Biochemist: The target is a DUF3006 domain-containing protein from Bacillota.

Target sequence: MKYTIDRFEGKWAVCEGENGKMVNIEKSKLPKSARAGDVIVQENGQFRVNKKETEKRRKEIEELMSEIFEK

Starting nanobody, numbered sequentially like the target: QVQLVESGGGLVQAGGSLRLSCAASGRLFGLLYIGWFRQAPGKERDIVAAIPMIGGGPYYADSVKGRFTISRDNAKNTVYLQMNSLKPEDTAVYYCNANTRDDDTGERYNSWGQGTQVTVSS

Structure prediction before any mutation:
């Protein structure tokens, strides 16, 4: 199950799942490196940052920034 | 679909400051960046600043570097543009903009707010 971290509120990461549902995940269950915008996956009851999908999204963002700011 | 609502515009004297806000709501899955564009009368809409969801940044147009600061409130889906040392040349309608990738179709789409007028008098 994939989630995108939308924001942090107190002890909660507020996430949107790929199924369109919002869920709150305790920050203690996430890697300390997790930030808003990260793609996280749940495997065997544990949450991990999906670095491959996060890096793919990061590269797309960099291309957009270059397009917008270099015209 | 993403809804964006700007606020904080107004009339200010040269050298003054304003803080614009952009509240984002709706379907935020796949959000890539939130940013600000501006459009002066008779001109095209130009980039001002953007804050990506991941990676480096924030990013600024050269004309505003050192004067404007874009930031995001992690507890809210709100992005701010702090505008300092304002000049008459900054007079424009400021638009909040978001770009989102629809994970199902793979297509990107832009969302725009209604705009907020910033007028800088000399």
């Amino acid at each position: 199950m994939k989630y995108t971290i939308d924001r942090f509120e107190g002890k909660w990461a507020v996430c949107e799942g790929e199924n369109g549902k919002m869920v709150n995940i305790e920050k203690s269950k996430l890697p300390k490196s997790a930030r808003a915008g990260d793609v996280i996956v749940q495997e065997n009851g544990q949450f991990r940052v999906n670095k491959k999908e996060t890096e793919k999204r990061r590269k797309e963002i960099e291309e957009l920034m270059s397009e917008i700011f270099e015209k | 679909q993403v809804q964006l609502v700007e606020s904080g515009g107004g009339l200010v004297q040269a050298g003054g400051s304003l803080r614009l806000s952009c509240a984002a709501s709706g379907r935020l899955f796949g959000l890539l960046y939130i940013g600000w564009f501006r459009q002066a009368p008779g001109k095209e809409r130009d980039i001002v600043a953007a804050i990506p969801m991941i990676g480096g940044g924030p990013y600024y147009a050269d004309s505003v570097k050192g004067r404007f600061t874009i930031s995001r409130d992690n507890a809210k889906n709100t992005v701010y543009l702090q505008m300092n040392s304002l000049k008459p040349e900054d007079t424009a309608v400021y638009y909040c903009n978001a770009n989102t990738r629809d994970d199902d179709t793979g297509e990107r789409y832009n969302s725009w707010g209604q705009g907020t007028q910033v007028t800088v008098s000399s």

Structural biologist: Every structure and outcome here is a computed prediction, not a measurement.

Biochemist: Would valine in place of Pro52, in the nanobody's CDR2, improve our hit?

Structural biologist: No, it is predicted to be a lateral change. Proline rests against the target's Ile61, and valine, also small and nonpolar, adds Met65 without evident benefit. The starting design remains the template.

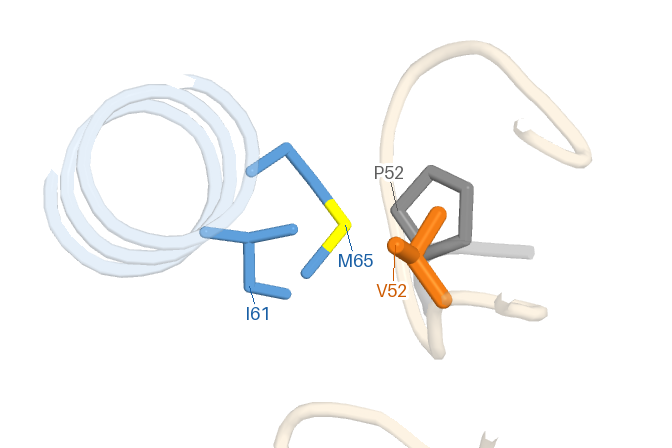
Valine in place of Pro52 near Ile61 and Met65, with the old side chain gray, the new one orange and target residues blue. These views use one predicted model apiece and draw its polar contacts as dashes; the description keeps to bonds found in a majority of the models.

Biochemist: Predict the outcome of arginine in place of Met53 in CDR2, with lysine for Asn99, arginine for Asp103 and tyrosine for Arg108 in CDR3.

Structural biologist: Complex formation is predicted to be favoured, and this becomes the template. The pose shifts. Where methionine only grazed the target, Arg53 forms a salt bridge with its Glu16. Arg103 trades a salt bridge to target Lys2 for a hydrogen bond to the Glu18 backbone. Lys99 keeps contact with target Leu64, while Tyr108 lies against Leu64 and Glu60, hydrogen bonding to the glutamate instead of pairing charges. No single replacement can take the credit.

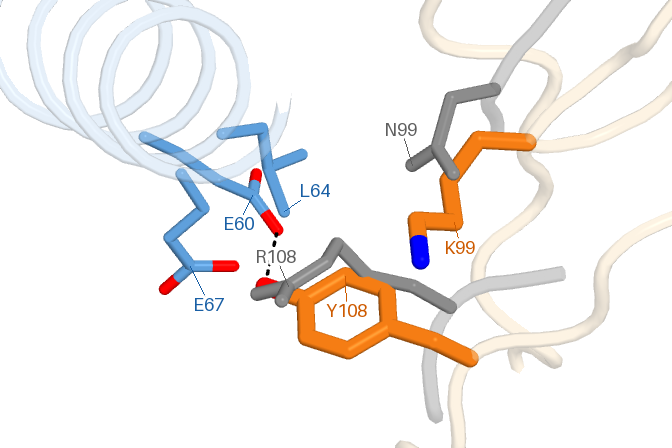
Tyrosine in place of Arg108 and lysine in place of Asn99, near target Glu60, Leu64 and Glu67.

Biochemist: Tighter, looser or the same with tyrosine in place of Gly30 and tryptophan for Tyr33 in CDR1, plus leucine for Ala50 in CDR2 and lysine for Arg103?

Structural biologist: Looser, by prediction. Tyr30 gains a hydrogen bond to target Glu18 as Lys103 loses one. Trp33 and Leu50 keep their predecessors' partners among the target's helical Leu64, Met65, Ile68 and Phe69, but the pose moves, perhaps to accommodate their bulk.

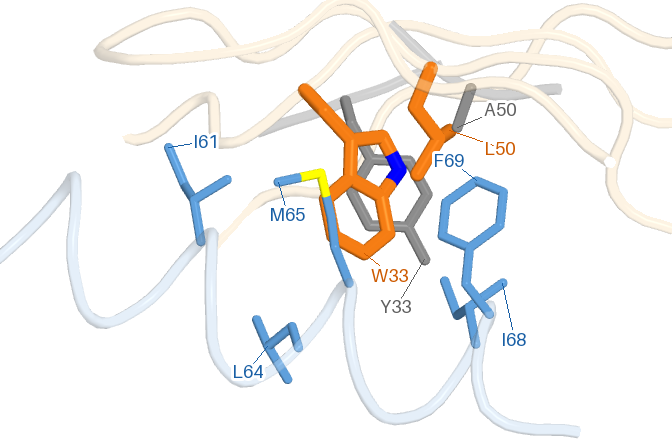
Tryptophan in place of Tyr33 and leucine in place of Ala50, near target Leu64, Met65, Ile68 and Phe69.

Biochemist: How do you rate leucine in place of each of Gly30, Tyr33 and Arg101, with threonine for Arg103?

Structural biologist: Strongly negative for predicted affinity. No reliable pose emerges, so I can only infer why: the variant removes the ring covering the target's hydrophobic helix face and Arg101's salt bridge to target Glu60.

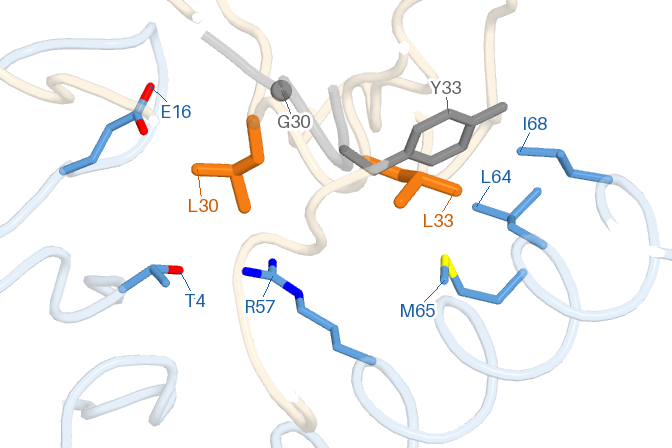
Leucine in place of both Tyr33 and Gly30, with target Glu16, Leu64, Met65 and Ile68.

Biochemist: Should we swap the template for a variant with methionine in place of Leu28, phenylalanine for Tyr33, glycine for Arg101 and tyrosine for Arg103?

Structural biologist: No, a predicted setback. Phe33 keeps target Met65 and Ile68 but loses Leu64. Gly101 cannot pair with target Glu60, Tyr103 drops the hydrogen bond to Glu18, and Met28 makes no lasting contact. Any of these might contribute.

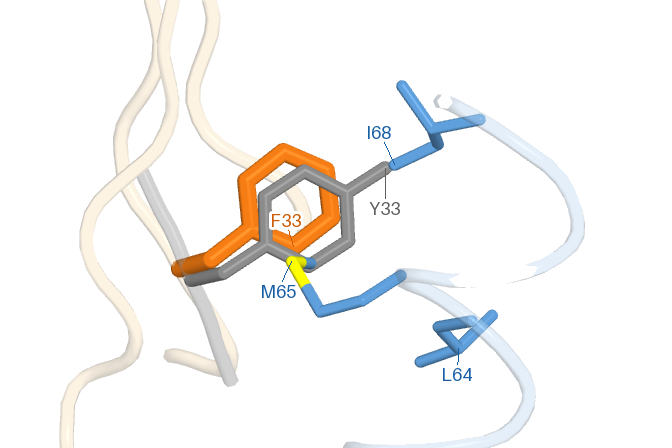
Phenylalanine in place of Tyr33, near target Leu64, Met65 and Ile68.

Biochemist: What does tyrosine in place of Arg53 do on its own?

Structural biologist: Complex formation is predicted to be disfavoured. The salt bridge to target Glu16 disappears, and the ring merely brushes Asp6 and Ala36. A rigid aromatic may suit this acidic patch less than a flexible chain.

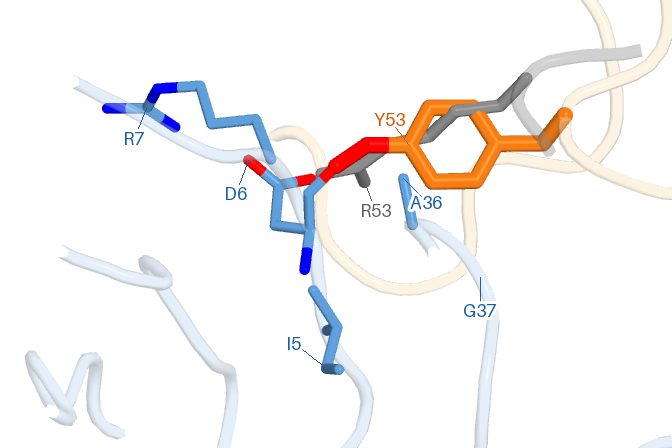
Tyrosine in place of Arg53 near target Asp6 and Ala36, with the old binder laid onto the new pose.

Biochemist: Your verdict on tyrosine in place of Phe29, proline for Leu32, methionine for Arg53 and threonine for Pro58?

Structural biologist: Predicted looser, with a shifted pose. The ring at 29 moves from target Glu16 and Gly20 to Asp6 and Arg7. Pro32 keeps Leu64 but loses Glu60 and Ile61 on the target helix, and proline may constrain CDR1. Neither Met53 nor Thr58 holds a contact.

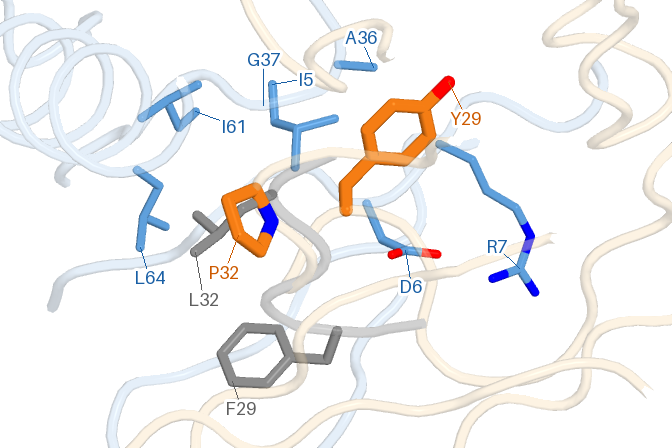
Tyrosine in place of Phe29 and proline in place of Leu32 near target Asp6, Arg7 and Leu64, with the old binder laid onto the new pose.

Biochemist: Rate valine in place of Pro52 on the current template.

Structural biologist: Strongly positive for predicted affinity, and it becomes the template. Valine keeps target Ile61 and loses Met65, which hardly explains the gain. Nearby, though, the nanobody's Gly55 gains a backbone hydrogen bond to target Asp6 and its Ile54 reaches Met22, while framework Phe37 meets Ile68. Removing proline may let CDR2 settle. The same replacement was neutral earlier, so its value depends on the surrounding sequence.

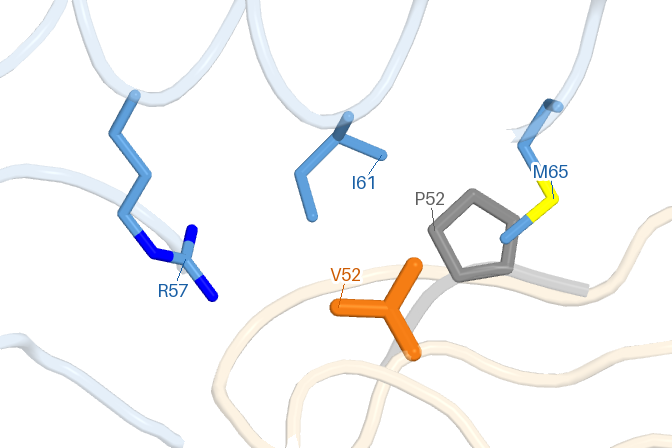
Valine in place of Pro52, near target Arg57, Ile61 and Met65.

Biochemist: Would methionine in place of Arg53, with lysine for Arg101, improve on that?

Structural biologist: No, the prediction is about level, so the template stays. Lysine preserves the salt bridge to target Glu60. Methionine gives up the one to Glu16, suggesting that this pairing is dispensable here.

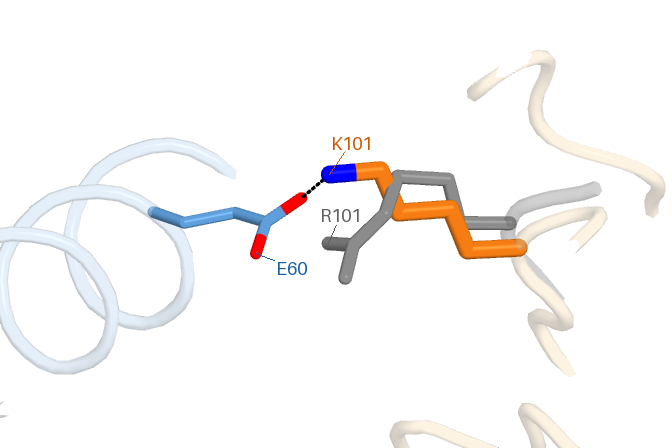
Lysine in place of Arg101, beside target Glu60.

Biochemist: Predict the effect of tyrosine in place of Arg53, asparagine for both Gly55 and Arg103, and arginine for Tyr108.

Structural biologist: Complex formation is predicted to be strongly disfavoured, with no dependable pose. Tyr53 was already unfavourable alone. Gly55's backbone bonds to target Asp6 and Gly37 may leave little room for asparagine, and Tyr108's ring no longer covers the target helix. The causes cannot be separated.

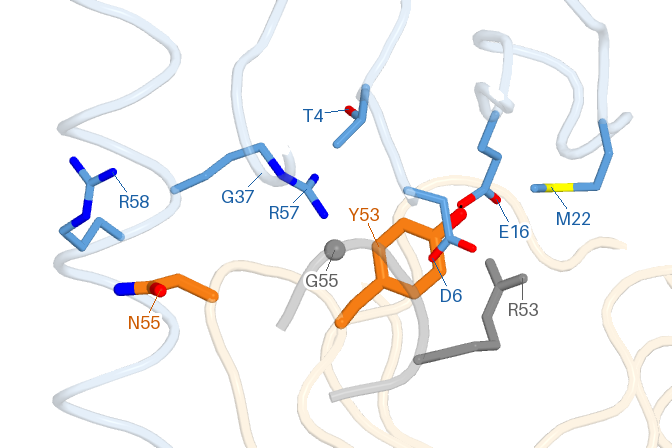
Tyrosine in place of Arg53 and asparagine in place of Gly55, with target Asp6, Glu16 and Gly37.

Biochemist: Tighter, looser or the same with leucine in place of Ile54?

Structural biologist: Looser in the model. Leucine retains target Thr4, Asp6 and Glu16 and the backbone hydrogen bond to Arg57, but loses Met22. Neighbouring Gly55 shifts its bonding from target Gly37 toward Asp6. The two side chains are isomers, so isoleucine's branching close to the backbone probably fits better.

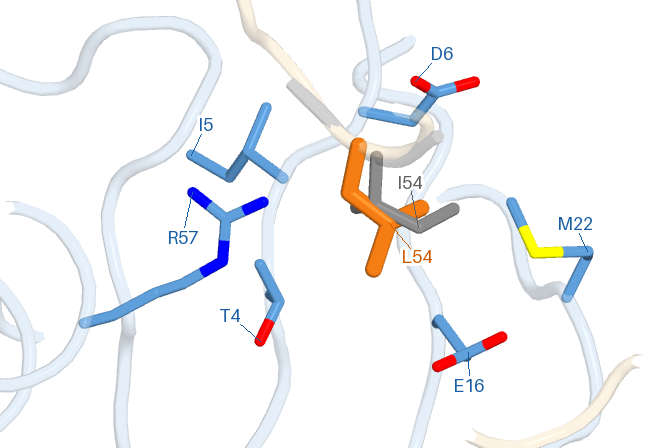
Leucine in place of Ile54, near target Thr4, Asp6, Glu16, Met22 and Arg57.

Biochemist: How about valine in place of Ala50, lysine for Arg53, threonine for Ile54 and methionine for Tyr59?

Structural biologist: Very negative for affinity, the prediction says. Smaller, polar Thr54 abandons isoleucine's contacts and touches only target Gly37, while Gly55 loses both backbone bonds. Lys53 switches to target Asp6. Met59 keeps target Met65 and Phe69, but Val50 keeps only Phe69. Disruption around position 54 is a plausible cause, though not isolated.

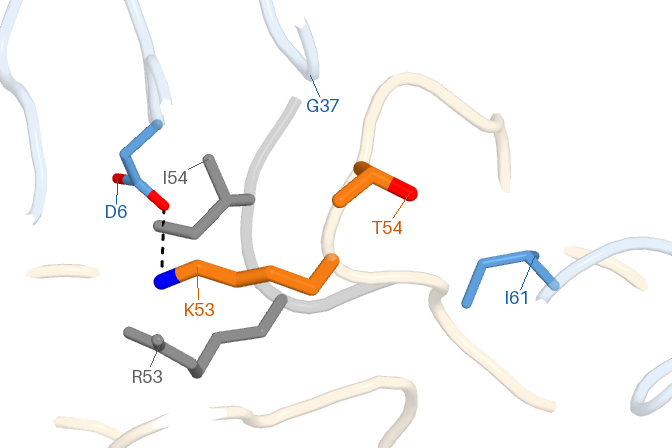
Threonine in place of Ile54 and lysine in place of Arg53 near target Asp6 and Gly37, with the old binder laid onto the new pose.

Biochemist: Would alanine in place of Leu32, asparagine for Tyr33, tyrosine for Arg53 and leucine for Ile54 make a better template?

Structural biologist: No, a large predicted setback, without a credible pose. Two individually unfavourable CDR2 replacements come with two that shrink the side chains covering target Leu64, Met65 and Ile68, probably weakening both regions together.

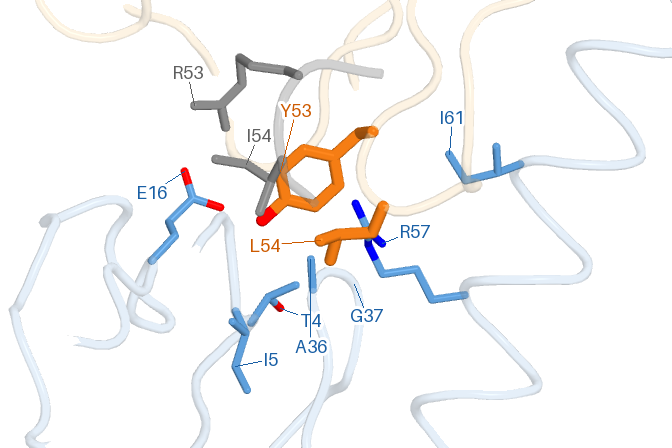
Leucine in place of Ile54 and tyrosine in place of Arg53 near target Thr4, Glu16 and Arg57, with the variant laid onto the earlier design's pose.

Biochemist: What follows from alanine in place of Gly55, glutamate for Tyr59, arginine for Lys99 and valine for Tyr108?

Structural biologist: Complex formation is predicted to be disfavoured, although Arg99 gains a salt bridge to target Glu67. Ala55 keeps the bond to target Asp6 but loses Gly37. Glu59 puts a charge against the target's nonpolar Met65 and Phe69, and Val108 no longer reaches Glu60 or Leu64. Those costs may outweigh the new pairing.

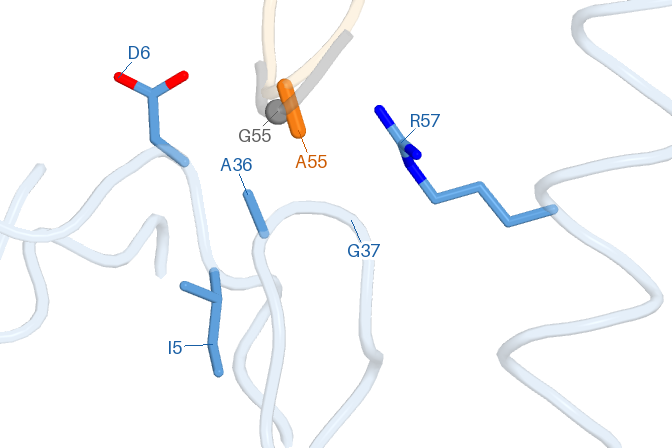
Alanine in place of Gly55, near target Asp6, Ala36 and Gly37.

Biochemist: Your verdict on glutamate in place of Ala50, with tyrosine for Lys99?

Structural biologist: Much looser, as predicted, and no pose is trustworthy. Ala50 sits against target Met65 and Phe69, where burying a carboxylate should be costly. Lys99 only skims target Leu64, but a ring there might cause crowding too.

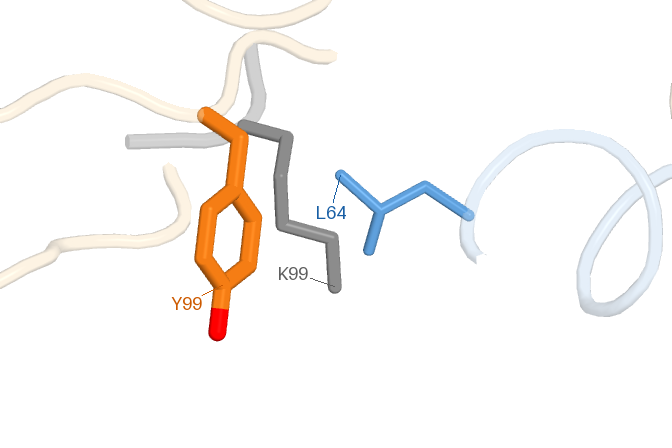
Tyrosine in place of Lys99 near target Leu64, with the variant laid onto the earlier design's pose.

Biochemist: Rate glutamate in place of the nanobody's Gly57, in CDR2, with serine for Thr100 in CDR3.

Structural biologist: Positive for predicted affinity, and this becomes the template. Neither position holds a target contact before or after, and Gly55 even loses its bond to target Gly37. The contacts don't explain the gain.

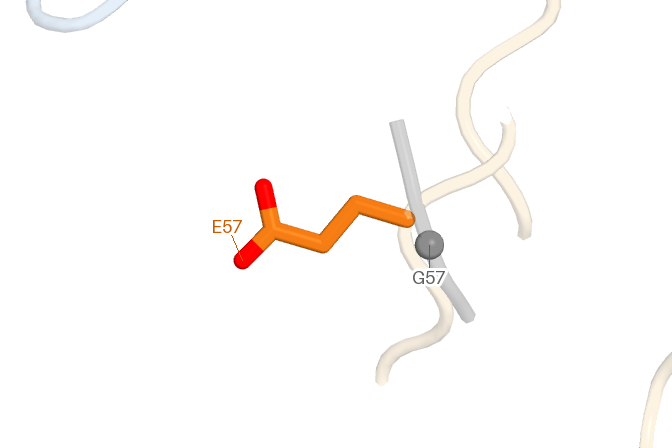
Glutamate in place of the nanobody's Gly57, with no target residue close enough to draw.

Biochemist: Would lysine in place of Arg101, alone, improve our hit?

Structural biologist: No, a lateral move by prediction, so arginine stays. Both form the salt bridge to target Glu60, suggesting that positive charge matters more than which residue supplies it.

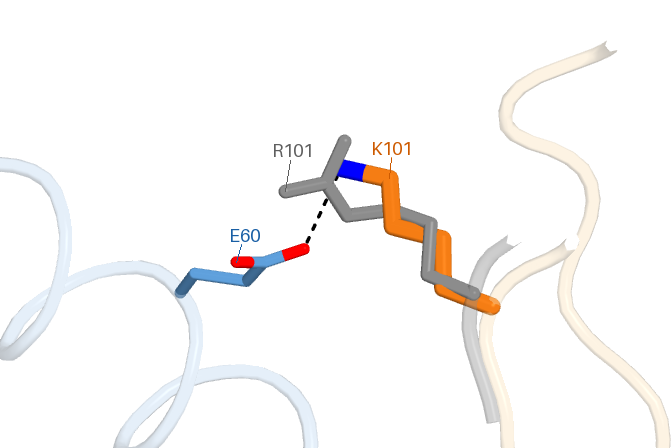
Lysine in place of Arg101, next to target Glu60.

Biochemist: Predict the outcome of glycine in place of Phe29, with serine for Gly55.

Structural biologist: Complex formation is predicted to be heavily disfavoured. Phe29 lies along the target's Glu18, Asn19 and Gly20 loop, which glycine scarcely reaches. Ser55 loses the backbone bond to target Asp6, and neighbouring Ile54 loses Glu16 and Arg57. Either replacement could be responsible.

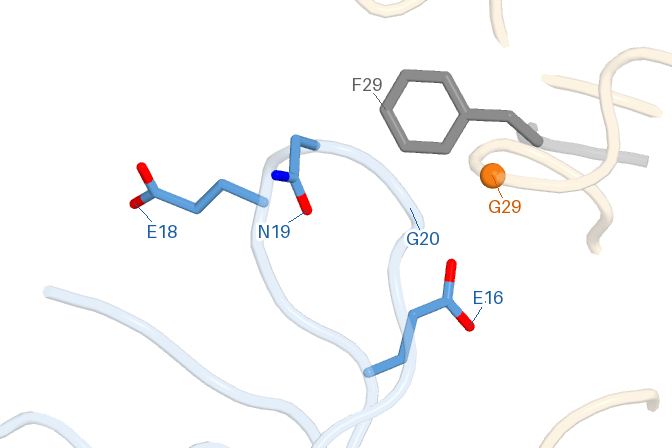
Glycine in place of Phe29, near target Glu16, Glu18, Asn19 and Gly20.

Biochemist: Which design comes out best overall?

Structural biologist: The template carrying Val52, Arg53, Glu57, Lys99, Ser100, Arg103 and Tyr108. It is predicted to be far better than the start, with a confidently modelled interface.

Final sequence: QVQLVESGGGLVQAGGSLRLSCAASGRLFGLLYIGWFRQAPGKERDIVAAIVRIGGEPYYADSVKGRFTISRDNAKNTVYLQMNSLKPEDTAVYYCNAKSRDRDTGEYYNSWGQGTQVTVSS

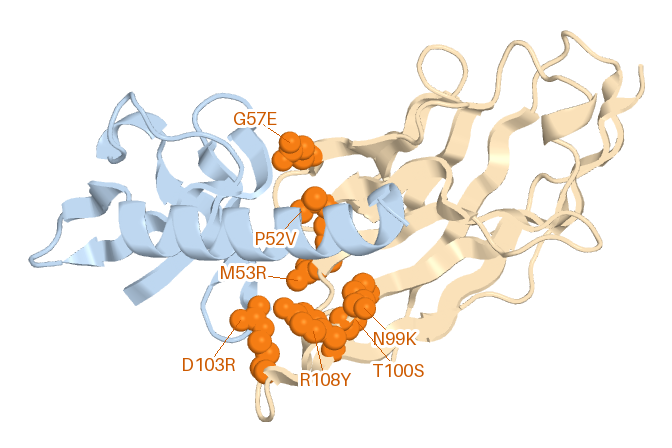
The whole final complex, with the target pale blue, the binder pale orange and side chains that differ from the start as orange spheres.

Biochemist: So what does this target want from a binder?

Structural biologist: The predictions favour nonpolar cover for its helical Ile61, Leu64, Met65, Ile68 and Phe69. The nanobody supplies aromatic Tyr33, Phe37 and Tyr59 alongside Ile47, small Ala50 and Val52. At the polar edge, target Glu60 takes arginine or lysine at binder position 101 and a hydrogen bond from Tyr108.

On the target's strands, they favour Ile54 against Thr4, Asp6 and Glu16, with Gly55's backbone bonding to Asp6. Arg53 pairs with target Glu16, though methionine appears tolerated, and Phe29's ring covers the adjoining loop. Framework Arg72 and Glu44 add salt bridges to target Asp6 and Lys71.

The clearest things to avoid are tyrosine at 53 and leucine at 54, each unfavourable alone. Less certainly, because these come only in combinations, the predictions discourage charges against the hydrophobic helix face, losing the rings at 29, 33 or 108, and adding a side chain at 55.